# Designing a minibinder for a thioredoxin-like protein

The target is a thioredoxin-like fold domain-containing protein from a Gammaproteobacteria bacterium.

Target sequence: MTTTKITILLLLAVFIGDAGAQQDEAQVRLEEVTNFAVVARMAAAKRTPILLLVSQAHCGFCTQIKEQILGPMILSGDYDNTLLIRELFIDYGSRVRDFQENDVDSGSFALRYQVYLTPTLLFIGPDGKELTERLVGIQTPELFFFYVESAVEKAIASLRTRS

Starting binder: DEKERRALRRFYKYQLVVAILEKLREGYSPEEVKELMKEAIEEFVEFLKRFLGYSDEFLADFREANREFVEELLAQYQ

Co-folded model of the target and the binder:
Amino acid sequence: MTTTKITILLLLAVFIGDAGAQQDEAQVRLEEVTNFAVVARMAAAKRTPILLLVSQAHCGFCTQIKEQILGPMILSGDYDNTLLIRELFIDYGSRVRDFQENDVDSGSFALRYQVYLTPTLLFIGPDGKELTERLVGIQTPELFFFYVESAVEKAIASLRTRS
Amino acid sequence: DEKERRALRRFYKYQLVVAILEKLREGYSPEEVKELMKEAIEEFVEFLKRFLGYSDEFLADFREANREFVEELLAQYQ
Repeated sequence: MTTTKITILLLLAVFIGDAGAQQDEAQVRLEEVTNFAVVARMAAAKRTPILLLVSQAHCGFCTQIKEQILGPMILSGDYDNTLLIRELFIDYGSRVRDFQENDVDSGSFALRYQVYLTPTLLFIGPDGKELTERLVGIQTPELFFFYVESAVEKAIASLRTRS
Repeated sequence: DEKERRALRRFYKYQLVVAILEKLREGYSPEEVKELMKEAIEEFVEFLKRFLGYSDEFLADFREANREFVEELLAQYQ
């Protein structure tokens, strides 16, 4: 059974019923990053990657990824000790403290990573460098789950090789 | 194999989270959602048994783990 994972998705929908997708975001919110130096120190202390969702407030695919993948990752508890999950909003006027604690425009911060599209998932080490390939704009949520899981495994493995 | 089983467990747990949150938003009580998820889990377990041939040992563990998770998650909404 290499990947009948699409079949499993379809069967789950049948068993639970066909309720429309939620678009109001009332149930799932990620922790927003305000200071990357703080998150970096947490990541270093725990020896974990940072999974950063680069997002916008009016972004349907950003909402979809949060509801279907990132929210469940957090609520499941599966990654509580192995991954930090954070959101960066790059809407006009959004600001953040970077890894050097400089107050910067969030969009300008994202451009340092050459992020041009939302959603983008970055897998960053405590030093602010990418650990594995990013994920940009996903249109098929069933396949995206497996891409995210693979990327998380690679990011964790990348940190382990430094010990 | 264990890699496939681990992926199946994580994937299904995520679908349960999505379904639980959707039903709560629709106005179902946590107790009503718990019963709905128990039914969904049983239907999926039966599918895994009949069509994918998973062992009774795996299915018993899969059922109990997901039922426990549903109760743990719903406790946050009571």

Every structure and binding outcome here is predicted by computation, not measured.

## Along the first helix

The first mutant combines R25Y and E26V in binder helix 1 with F47W in helix 2. In the starting design, R25 rests on target D24, E26 grazes target A19, and F47 meets target F15. Predicted binding is weaker, so the start remains the parent, the design that receives further edits. No reliable pose emerges to explain why.

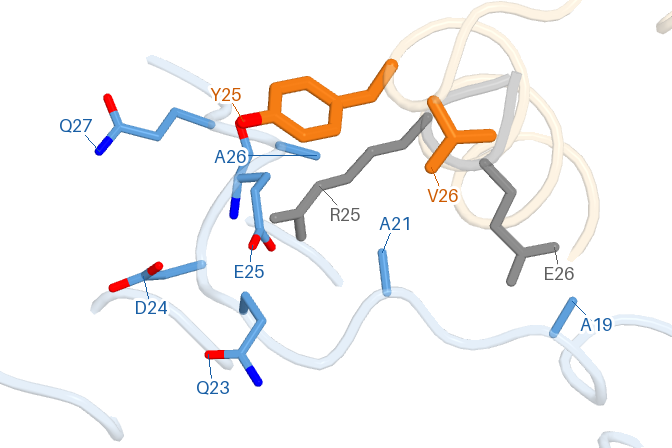
R25Y and E26V near target A19 and D24, with old side chains gray, new ones orange and target residues blue. In every panel, a dashed line is a polar contact in that particular model; the discussion ignores those that don't recur across predictions.

Next come K3R, A7M and L8V, early in helix 1. A7 brushes target F145, while the other two make no lasting contact. Predicted affinity rises sharply, and all three edits carry forward. R3 forms a salt bridge with target E153, as does binder R6, and M7 lies against target F146 and E149. Charge pairing and methionine's longer nonpolar reach probably contribute, though their shares cannot be separated.

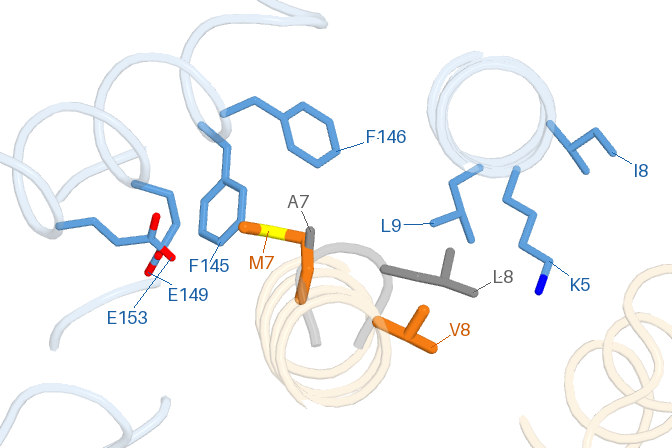
A7M and L8V near target L9, F146 and E149.

F11I and V17Y alter the middle of the helix, where F11 nestles among target L9, F145 and F146, and V17 covers target P72, L75 and S76. The mutant underperforms badly in silico. It has no trustworthy pose, so lost aromatic packing and crowding by tyrosine are only guesses.

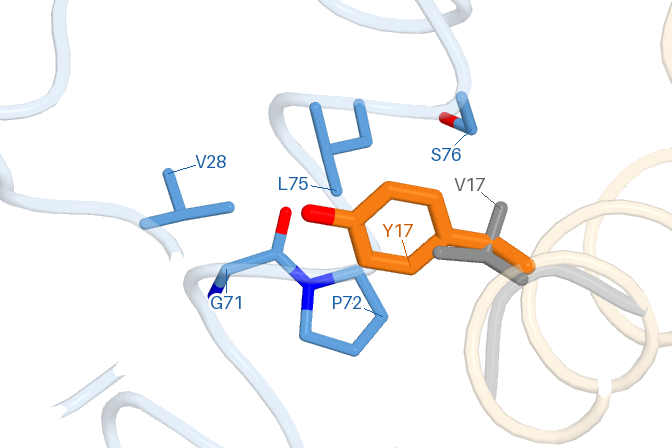
V17Y laid onto the parent's pose, beside target P72, L75 and S76.

Another mutant carries E4D, Q15R and V17L. E4 pairs with target K5, Q15 touches target A13, and V17 sits on target P72, L75 and S76. Predicted affinity falls. The binder shifts: D4 meets target M1 instead of K5, R15 makes only glancing contacts, and L17 misses target S76. Aspartate may be too short to hold the salt bridge.

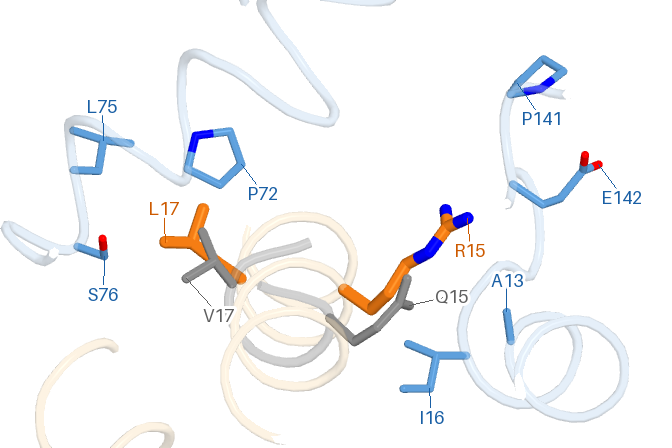
V17L and Q15R near target A13, P72 and L75.

F11Y, L21H and F51V follow. F11 occupies the target's L9, F145 and F146 patch, L21 touches target L75, and F51 in helix 2 has no regular partner. Together these edits are expected to hurt. Y11 retains only target F145, H21 turns to target Q27, and V51 stays unengaged, suggesting a loss of hydrophobic packing.

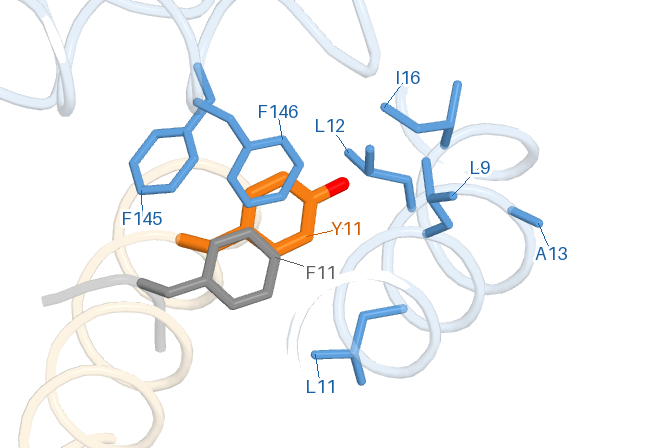
F11Y beside target L9, F145 and F146.

R10T, Q15N and R25K shorten three polar side chains. R10 lies on target D78 and Y79 and pairs with E149; binder Q15 meets target A13, and R25 is free in this parent. The set is predicted to be tolerated, and the parent stays. T10 only skims the old partners, while N15 finds target I16 and K25 finds target E25, perhaps offsetting the lost salt bridge.

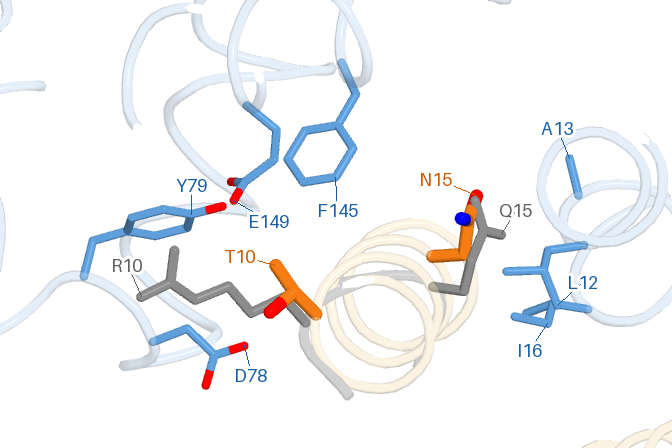
R10T and Q15N near target I16, Y79 and E149.

E4L, E22R and L52M are spread over helices 1 and 2. E4 pairs with target K5, E22 grazes target D18 and A19, and L52 brushes target K5 and I8. This mutant underperforms in silico. R22 gains a hydrogen bond to the target D18 backbone and M52 changes little, but L4 cannot form a salt bridge. As with E4D, losing that charge pair is a plausible cost.

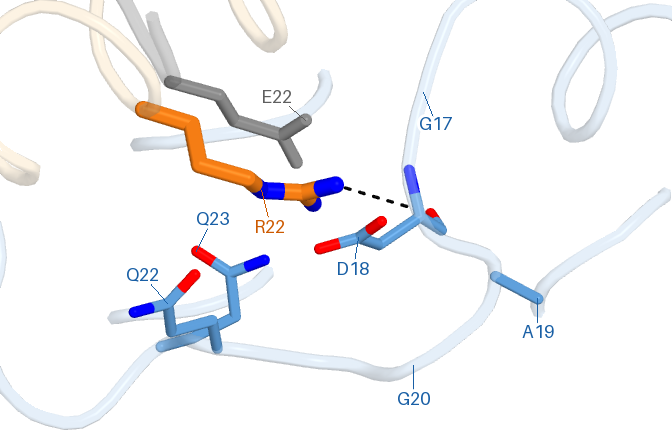
E22R near target D18 and A19.

## The central patch and its flanks

F11Y and Y14R change two aromatics that share target F145. F11 also touches target L9 and F146, while Y14 lies on target Q68, I69 and P72 and hydrogen-bonds to the Q68 backbone. Predicted binding is stronger, and this becomes the parent. Y11 keeps the ring's packing and adds a hydrogen bond to the target L9 backbone; R14 preserves the bond to target Q68 and most of the packing. The added bond may help, but it was absent from the earlier F11Y mutant, so any benefit seems to depend on context.

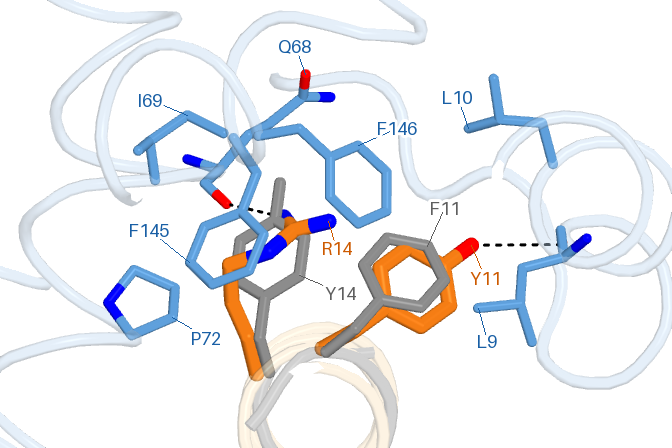
Y14R and F11Y among target L9, Q68, P72 and F145.

Farther along, the edits are V18R and R25K. V18 rests on target Q68 and P72, and R25 now touches target Q27. Predicted affinity falls steeply. R18 keeps valine's partners, K25 loosens, and binder R10 loses a hydrogen bond to the target D78 backbone. A bulky charge may fit poorly at position 18, but these modest changes do not explain so large a drop.

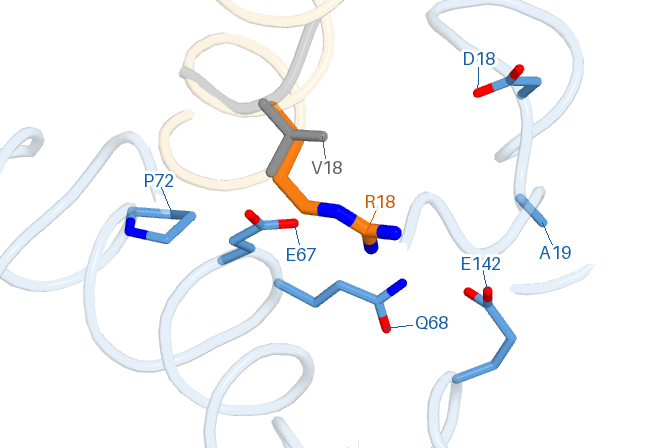
V18R beside target Q68 and P72.

V8Y, F47V and F69N span all three helices. V8 skims target M1 and L9, F47 presses on target I8 and L12, and F69 covers target L75 and S76. The combination is predicted to be very damaging. Y8 reaches target L9 and V47 meets target L12 and F15, but N69 disengages. The flanking helices probably need their large nonpolar side chains to cover these surfaces.

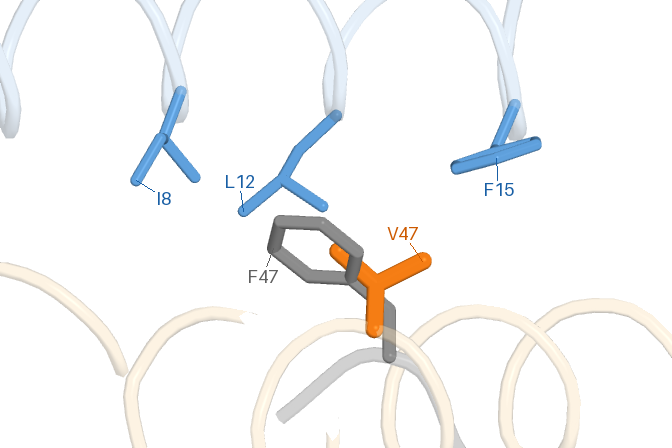
F47V near target I8, L12 and F15.

Then come R10P and E43Q. R10 engages target D78, Y79 and E149, whereas E43 in helix 2 has no stable contact. Predicted binding is much weaker. P10 touches only target F145, Q43 remains free, and binder E4, F44 and F47 lose contacts. Since the R10T mutant was tolerated, distortion of the helix by proline is a likelier cause than the missing arginine alone.

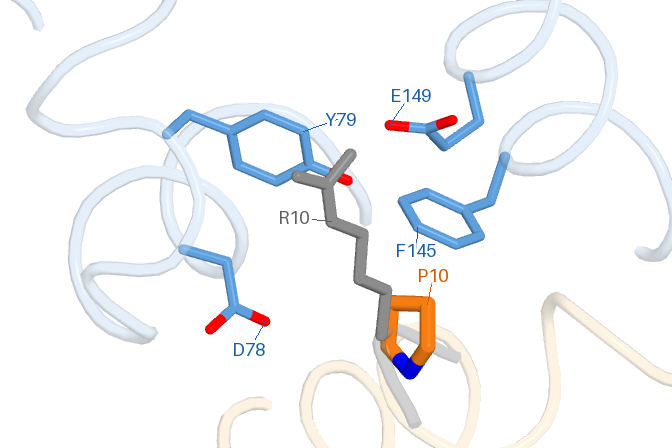
R10P near target D78, Y79, F145 and E149.

V8L and R25K replace a valine that grazes target M1 and L9 and an arginine resting on target Q27. Predicted affinity is essentially unchanged, and neither edit is kept. L8 makes no lasting contact and K25 still meets target Q27. That tolerance points to V18R as the likely problem in the earlier pair.

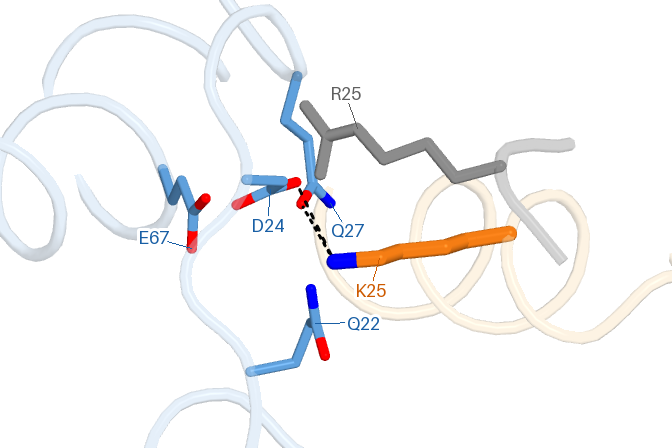
R25K near target D24 and Q27.

R3N and Y11I replace the arginine paired with target E153 and the ring seated against target L9, F145 and F146. They are expected to hurt considerably. N3 loses the salt bridge, and I11 keeps only target F145, with no backbone hydrogen bond. Either loss could matter, though both mutants with isoleucine at 11 fare poorly.

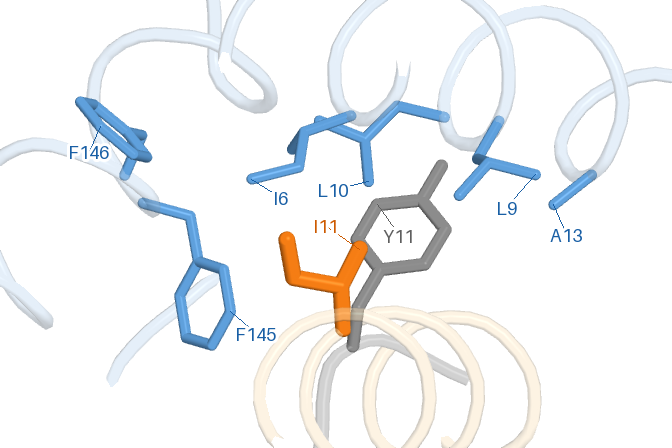
Y11I beside target L9, F145 and F146.

R14V and V17I sit a helical turn apart. R14 bonds to the target Q68 backbone and lies along target I69, P72 and F145; V17 touches target P72 and L75. The mutant outperforms the parent in silico and replaces it. V14 contacts target P72, M73 and F145, while I17 adds target S76 to valine's partners. Nonpolar fit around the target's proline apparently makes up for the lost hydrogen bond.

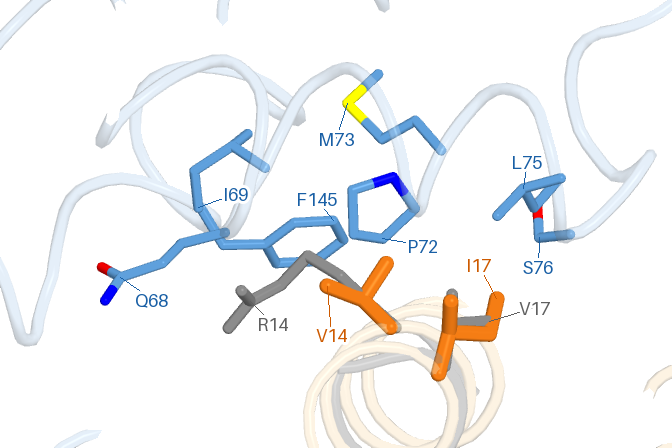
R14V and V17I around target P72, M73, L75 and S76.

The next pair is M7Q and Y11V. M7 lies against target M1, F146 and E149, and Y11 against target L9, F145 and F146. A large fall in predicted affinity follows. Q7 disengages, and V11 keeps both phenylalanines but loses its packing and hydrogen bond with target L9. Glutamine is probably too polar for this patch, or valine too short to span it.

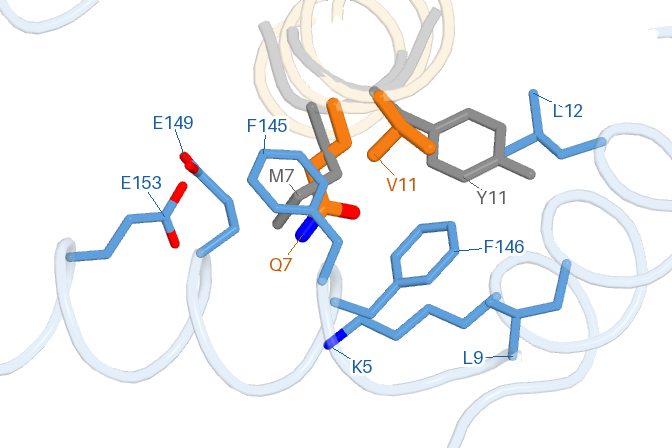
Y11V and M7Q near target L9, F145, F146 and E149.

## The rim of the interface

A19G and Q78A trim binder A19, which touches target I16, and the unengaged final residue. The edits are predicted to be tolerated but are not kept. G19 only grazes target I16 and A78 stays free, suggesting that the methyl group at 19 contributes little.

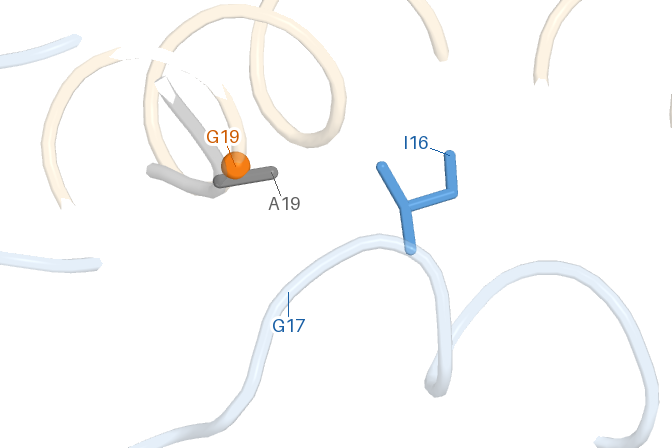
A19G beside target I16 and G17.

A19G returns with L21H. Binder A19 rests on target I16, and L21 now just brushes target V28 and L75. Predicted binding is about the same, and the parent stays. G19 again loosens, while H21 meets target Q27. Histidine is thus acceptable here, hinting that the earlier L21H mutant suffered from its other edits or its different background.

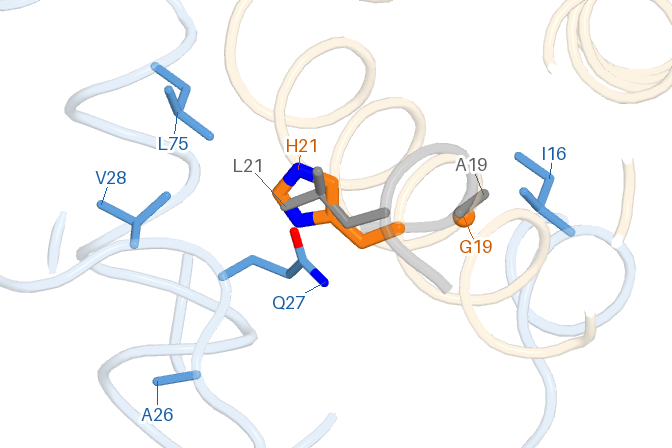
L21H and A19G near target I16, Q27 and L75.

## The whole interface

The best design carries K3R, A7M, L8V, F11Y, Y14V (by way of arginine) and V17I. Its interface is modelled with confidence, and its predicted binding is much stronger than the starting design's.

Final binder: DERERRMVRRYYKVQLIVAILEKLREGYSPEEVKELMKEAIEEFVEFLKRFLGYSDEFLADFREANREFVEELLAQYQ

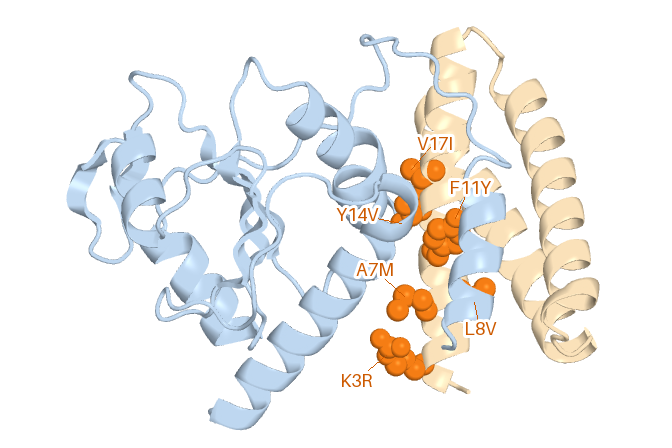
The final complex, with the target pale blue, the binder pale orange and side chains changed from the start as orange spheres.

The predictions favor a hydrophobic stripe along binder helix 1. It has methionine at 7 against target F146, an aromatic ring at 11 spanning target L9, F145 and F146, and branched nonpolar residues at 14, 17 and 18 around target P72. Binder phenylalanines at 44, 47 and 69 extend that surface. Complementary charges border it: binder R3 and R6 with target E153, binder E4 with target K5, binder R10 with target E149, and binder K13 with target D78.

Binder positions 8, 19, 21, 25 and 78 appear more forgiving. Although each warning rests on combined edits, the predictions disfavor isoleucine or valine at 11, proline at 10, tyrosine at 17, arginine at 18, glutamine at 7, smaller residues at 47 and 69, and breaking the salt bridges at 3 and 4.